Engineer: A lone tyrosine sits beside a pair of lysines on one helix of this site. The protein is a HepT-like ribonuclease domain-containing protein from Rhodocyclales, and the binder is a 93-residue minibinder.

Target: MTENLRIIHKKLGYLARMQTDLQHSIGKMASPLRKIQLGDIAGMTPDERETVSAFTTRFATYQEQIGKTMRSIAIEEESATTPFGAILALMEKLGILDSGEKWKELRELRNLVSHEYEDDPDELFQVLNKLVENAPYLTAIHERIQDFVTQAYPAAS

Starting binder: RYRARRLTEEDAEEGFRLVKRHLGFDREQVLGLIALEDEDKESYAFIVVVREDDMTLIFIIFVDEDGEVRLALVDEDELFEFAERNGIELRRR

Folding the sequences together gives this model.
Amino acid sequence: MTENLRIIHKKLGYLARMQTDLQHSIGKMASPLRKIQLGDIAGMTPDERETVSAFTTRFATYQEQIGKTMRSIAIEEESATTPFGAILALMEKLGILDSGEKWKELRELRNLVSHEYEDDPDELFQVLNKLVENAPYLTAIHERIQDFVTQAYPAAS
Amino acid sequence: RYRARRLTEEDAEEGFRLVKRHLGFDREQVLGLIALEDEDKESYAFIVVVREDDMTLIFIIFVDEDGEVRLALVDEDELFEFAERNGIELRRR
Repeated sequence: MTENLRIIHKKLGYLARMQTDLQHSIGKMASPLRKIQLGDIAGMTPDERETVSAFTTRFATYQEQIGKTMRSIAIEEESATTPFGAILALMEKLGILDSGEKWKELRELRNLVSHEYEDDPDELFQVLNKLVENAPYLTAIHERIQDFVTQAYPAAS
Repeated sequence: RYRARRLTEEDAEEGFRLVKRHLGFDREQVLGLIALEDEDKESYAFIVVVREDDMTLIFIIFVDEDGEVRLALVDEDELFEFAERNGIELRRR
């Protein structure tokens, strides 16, 4: 087993834990999202603020690790390792991604939350809600990566 | 069984050449370079830290006895696990 294959399998382990943690955060988002939607930022509890922070961090970390795993697959396929757009194109060809454009859109959305638009609850709600709605898209990519790795890189034993 | 060795000018030029040829990064993007040698074979490797936009990436470039190149993209923990398996001392930063 190459060192890169060892790393791909280790990254799949990270992704499984990250998926679990992200789903936990999503399950807690209903109350803070409702308060943000109503413009009631002052009514958010410290626990609710922590929930929003954990959700955005977990979403970003999960997406970033998926991206790194896709680059490791490109390496194993002996394809271009840079720029990242070439990696996205390869993942579409391999059936791992439906659309590299949607991947980029989600990355841009999560970056907007990192800037903390505290003075615009309507925009904050729209961004957070779209991230929650699109978390299954990341999960689907993760699952296709697992399927691809299982079929393309069977364990030697 | 890789061991770190002192980075000579020749090692540095070889490392930059491999980075450009196999990873596609210019030498100005290289933030760090460690030369490794296999104690028992004419195999060698480089640990390479590069900047791509706002990200820092760590690669290991392996060159076997026949000159065939293999690559791995690692995170910091994966790098230190690799180093530990090989008895290589690395400083955390």

How do the two meet?

Analyst: All structures and effects on binding here are computed, so take them as plausible estimates rather than measurements. The binder's second helix faces target E3, I7, K10, K11 and that tyrosine, Y14. Its strands reach target N4, K68, R71 and I75, while binder L23 and F25 meet a target loop at T81 and T82.

Engineer: I'm worried E78R might wreck binding. Should I be?

Analyst: Yes, predicted binding is far worse. Binder E78, in the second helix, forms a salt bridge with target K11, hydrogen-bonds to Y14 and rests against I7 and K10. With arginine, no reliable complex emerges, plausibly because a positive charge now faces two lysines. The starting design remains the incumbent, our best so far.

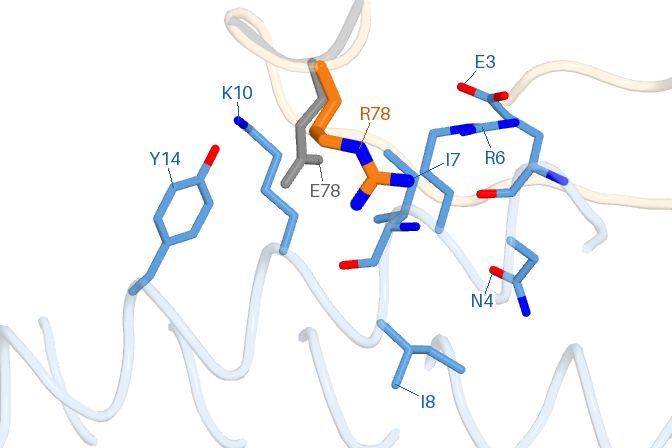
E78R near target I7, K10 and Y14, with the old side chain gray, the new one orange and target residues blue. Dashes in these pictures mark polar contacts in a single prediction; only those that persist from model to model count as bonds in the text.

Engineer: Would F82W be a gain or a loss?

Analyst: A predicted gain, so it becomes the incumbent. In the same helix, either ring lies against target E3, though tryptophan offers more surface. Binder L57 picks up target R71, while A72 stops packing against E3, and E78 against I7 and K10. The larger ring may seat the binder a little differently.

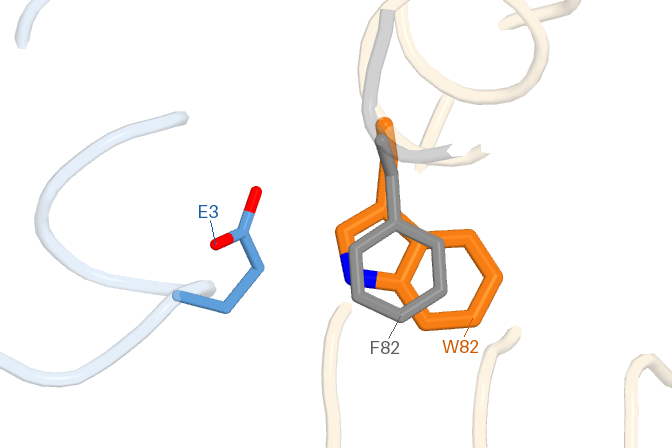
F82W beside target E3.

Engineer: After F59W/L71D/E81Q, how does the mutant compare with the incumbent?

Analyst: It is expected to bind far worse. Binder F59, on the fourth strand, lies against target I75; L71, on the fifth, grazes N4 and I75; and helical E81 pairs with K10. The mutant has no dependable placement. Extra bulk, a charge near isoleucine or the missing salt bridge could each be responsible.

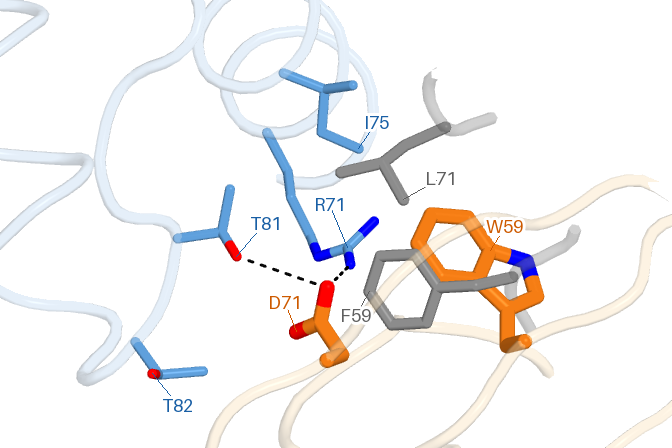
F59W and L71D with target R71, I75, T81 and T82.

Engineer: Is complex formation favoured or disfavoured by E78M?

Analyst: Strongly disfavoured in the prediction, with no convincing pose. Methionine cannot reproduce glutamate's salt bridge to target K11 and is a poor hydrogen-bond partner for Y14. Since a neutral replacement also fares badly, losing the carboxylate seems costly even without added repulsion.

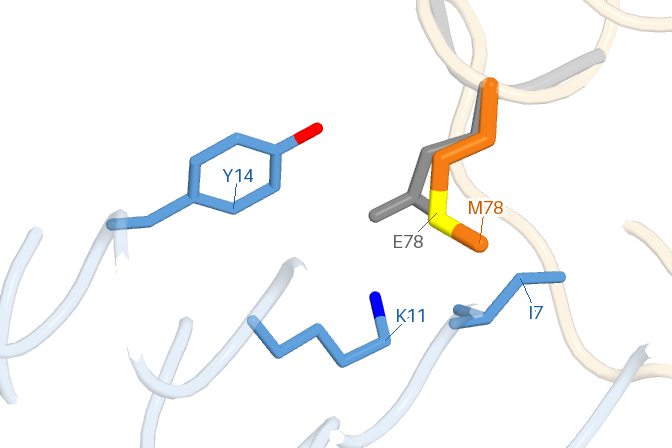
E78M with target I7, K11 and Y14.

Engineer: Should I fear for binding with F25S/E78S?

Analyst: Yes, it is predicted to fall sharply, and the docking becomes uncertain. Binder F25 is a loop residue covering target T82, and serine has much less surface to offer. Serine at 78 is short and uncharged opposite target K11. That loss alone might suffice, so the cost of F25S is unknown.

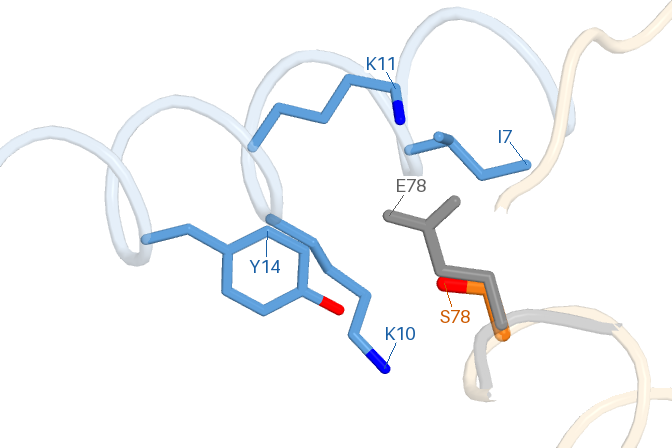
E78S with target I7, K10, K11 and Y14.

Engineer: Does L57M come out as a gain or a loss?

Analyst: A predicted loss, though milder than the others so far. Leucine and methionine on the binder's fourth strand both lean on target R71, so the contacts don't explain it. Perhaps branched, less flexible leucine fits the arginine's hydrocarbon stem better.

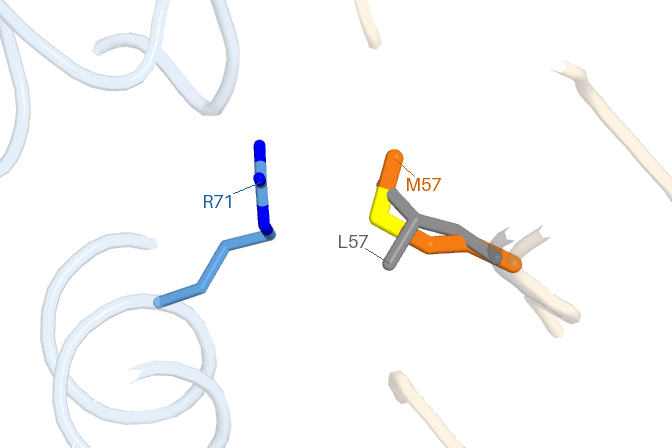
L57M beside target R71.

Engineer: How does W82N measure up to the incumbent?

Analyst: Its computed binding is far weaker. Binder W82 lies against target E3, whereas the asparagine mutant finds no trustworthy pose. With phenylalanine workable and tryptophan better, I infer that this spot wants a broad ring, which a small amide cannot replace.

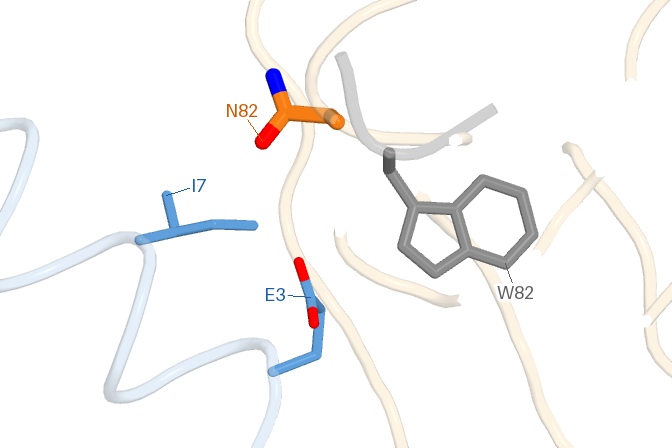
W82N with target E3 and I7.

Engineer: Does V74L/D75S favour or disfavour the complex?

Analyst: It heavily disfavours it in the prediction, leaving the placement unresolved. Binder V74, on the fifth strand, meets target I7, and D75 in the next loop only brushes Y14, Q65 and K68. Leucine may crowd I7, or serine may give up useful charge near the lysines; the pair doesn't separate these.

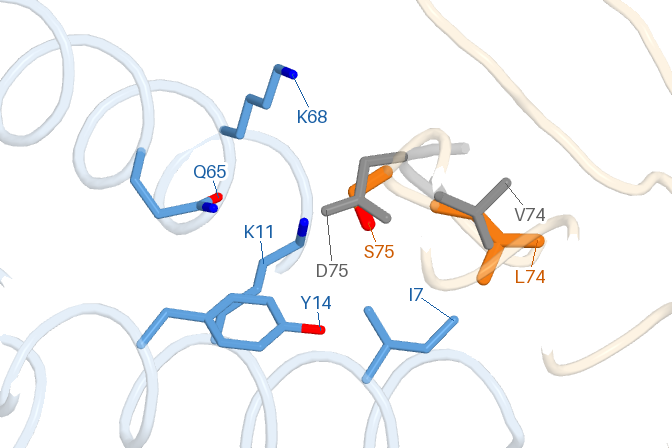
V74L and D75S with target I7, K11, Y14, Q65 and K68.

Engineer: Is D75G/E78H/R85Q cause for worry?

Analyst: Yes, binding is predicted to be much poorer, with no settled complex. Besides dropping the D75 acid, this removes the groups behind two salt bridges: binder E78 to target K11, and binder R85, in the second helix, to target E3. R85 also sits near the like-charged target R6, but any relief there is apparently outweighed.

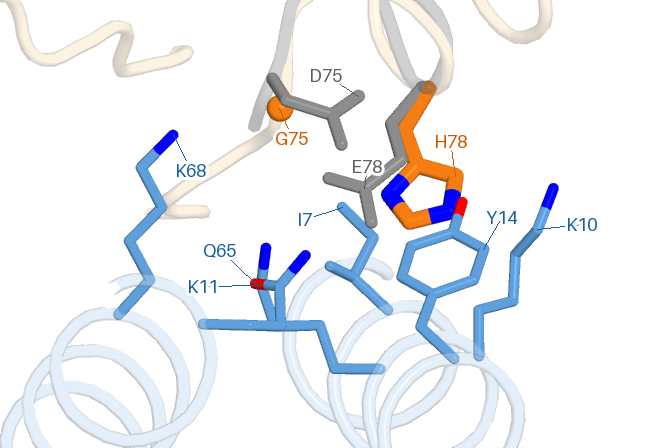
D75G and E78H with target I7, K10, K11, Y14, Q65 and K68.

Engineer: Gain or loss for L23Q/D75R/E78L?

Analyst: A large predicted loss, without a credible pose. Binder L23, in the first helix, hydrogen-bonds to target T81 through its backbone, which glutamine could in principle also do. I suspect the other substitutions more, since they trade two acids for a base and a hydrocarbon near target lysines, but none is isolated.

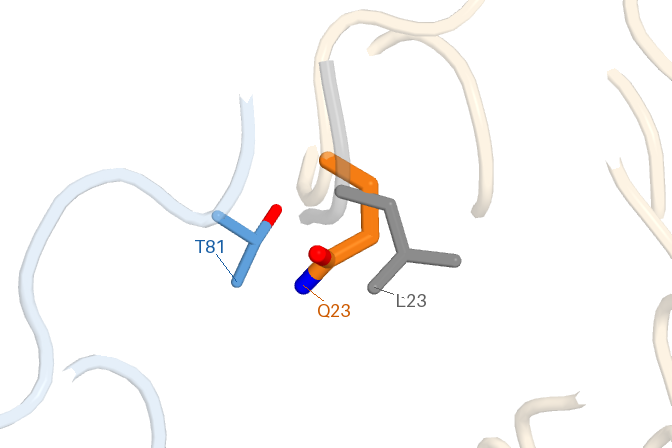
L23Q beside target T81.

Engineer: Where does L73A/V74A stand against the incumbent?

Analyst: It is predicted to bind better and takes over, keeping W82. On the binder's fifth strand, L73 packs against target K68 and R71, and V74 against I7. Afterwards, A73 makes a backbone hydrogen bond to target N4, A74 only skims I7, and binder E78 regains its packing on I7. Smaller side chains may let the backbone approach more closely, though the credit belongs to the pair.

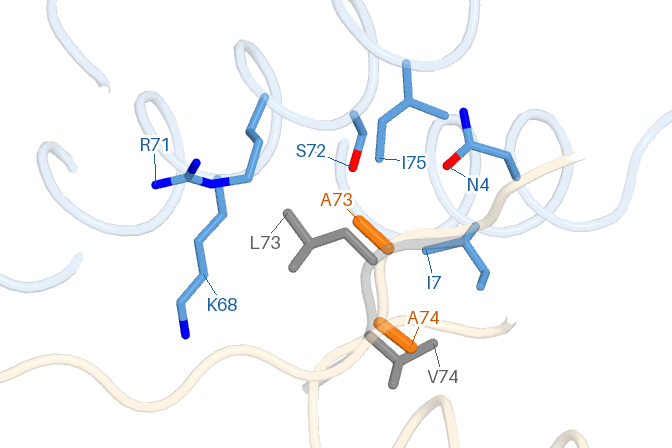
L73A and V74A with target N4, I7, K68 and R71.

Engineer: Is association favoured or disfavoured by F25Y/A72V?

Analyst: Strongly disfavoured, as modelled. Tyrosine still covers target T82, but binder position 72, on the fifth strand, shifts from target N4 to E3. Packing also disappears between binder L23 and target T81, L57 and R71, and F62 and E3. Valine's bulk or tyrosine's hydroxyl may nudge the binder out of register.

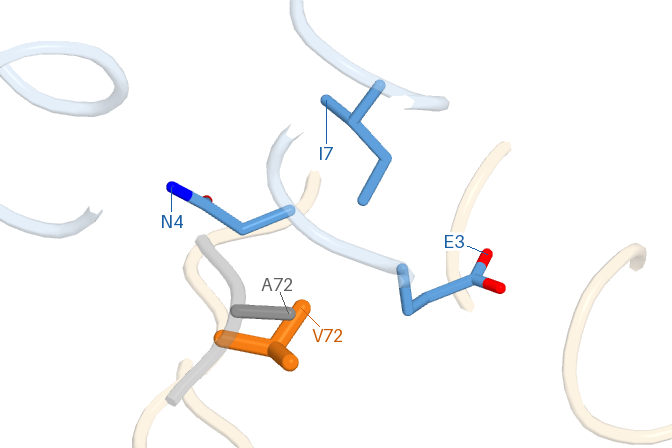
A72V with target E3, N4 and I7.

Engineer: Could E52T/R85E ruin binding?

Analyst: Yes, the prediction is far worse and gives no firm arrangement. Binder E52, on the third strand, forms a salt bridge with target R71 and a hydrogen bond with T82; threonine is shorter and neutral. R85E puts an acid opposite target E3, although it might suit nearby R6. Two salt bridges are at stake together, so blame can't be divided.

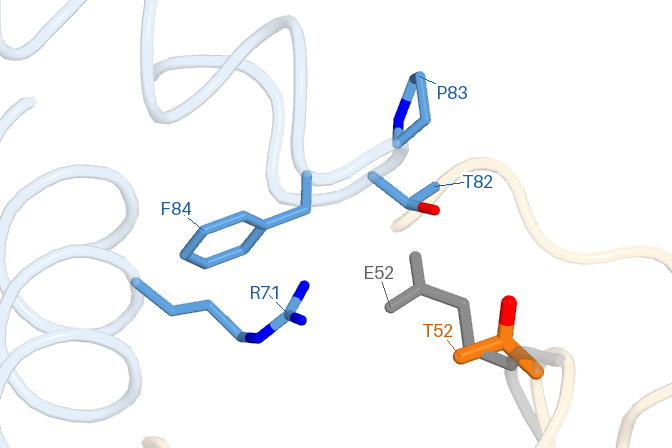
E52T with target R71, T82, P83 and F84.

Engineer: Would A4L/F16L/D64S help or hurt?

Analyst: It is predicted to help, and this mutant is the new incumbent. The positions lie in the binder's first strand, first helix and fourth strand, and none keeps steady contact with the target before or after. Contacts therefore offer no explanation; an effect on the binder's own fold is possible.

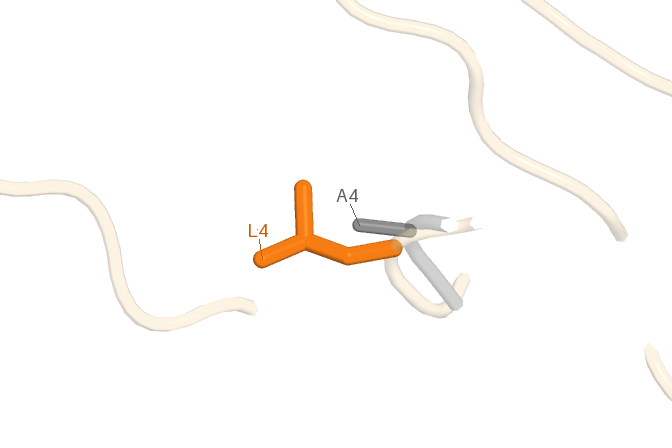
A4L, with no target residue near enough to draw.

Engineer: How does the binder compare following F25L/A74V/D75M?

Analyst: Expected binding is far below the incumbent's, and the pose is indeterminate. By now binder D75 packs against target K68 and forms salt bridges with both K11 and K68, which methionine cannot do. The mutant also loses the ring over target T82 and restores bulk beside I7, so there are several possible causes.

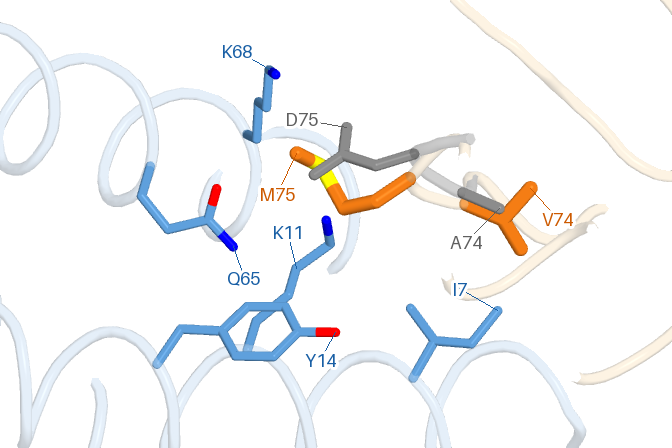
A74V and D75M with target I7, K11, Y14, Q65 and K68.

Engineer: Does E28S/L33I tip complex formation either way?

Analyst: No, predicted binding is about the same, so the incumbent stays. Binder position 28 is in a loop and 33 on the second strand, and neither engages the target consistently in either version.

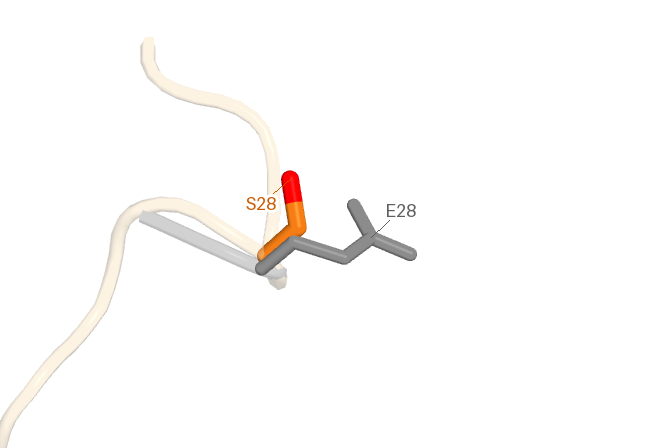
E28S, with no target residue within drawing range.

Engineer: Which design is best overall?

Analyst: The one carrying A4L/F16L/D64S/L73A/V74A/F82W. It is predicted to bind far better than the start, with a confidently modelled interface.

Final binder: RYRLRRLTEEDAEEGLRLVKRHLGFDREQVLGLIALEDEDKESYAFIVVVREDDMTLIFIIFVSEDGEVRLAAADEDELFEWAERNGIELRRR

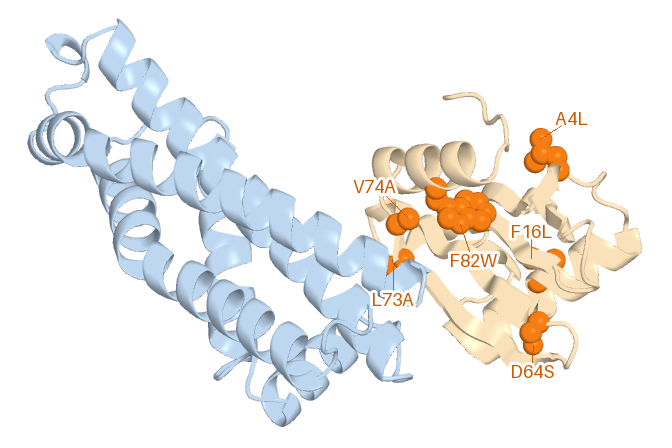
The whole final complex, with the target pale blue, the binder pale orange and side chains that differ from the start as orange spheres.

Engineer: So what does this target want from a binder?

Analyst: The predictions favour acids facing its basic residues: binder E78 at target K11, D75 between K11 and K68, E81 at K10 and E52 at R71. E78 has the clearest support, since the others change only in combinations. At target E3, they favour a large aromatic at binder 82, with R85 supplying a salt bridge.

They also favour small residues along binder 72 to 74, where the backbone meets target N4, and leucine over methionine at 57 against R71. Binder F59 on target I75, F62 on E3, and L23 and F25 on the T81–T82 loop complete the modelled packing. They argue against removing or reversing the acids near the lysines, putting a small polar residue at 82 and, more tentatively, adding bulk to the fifth strand.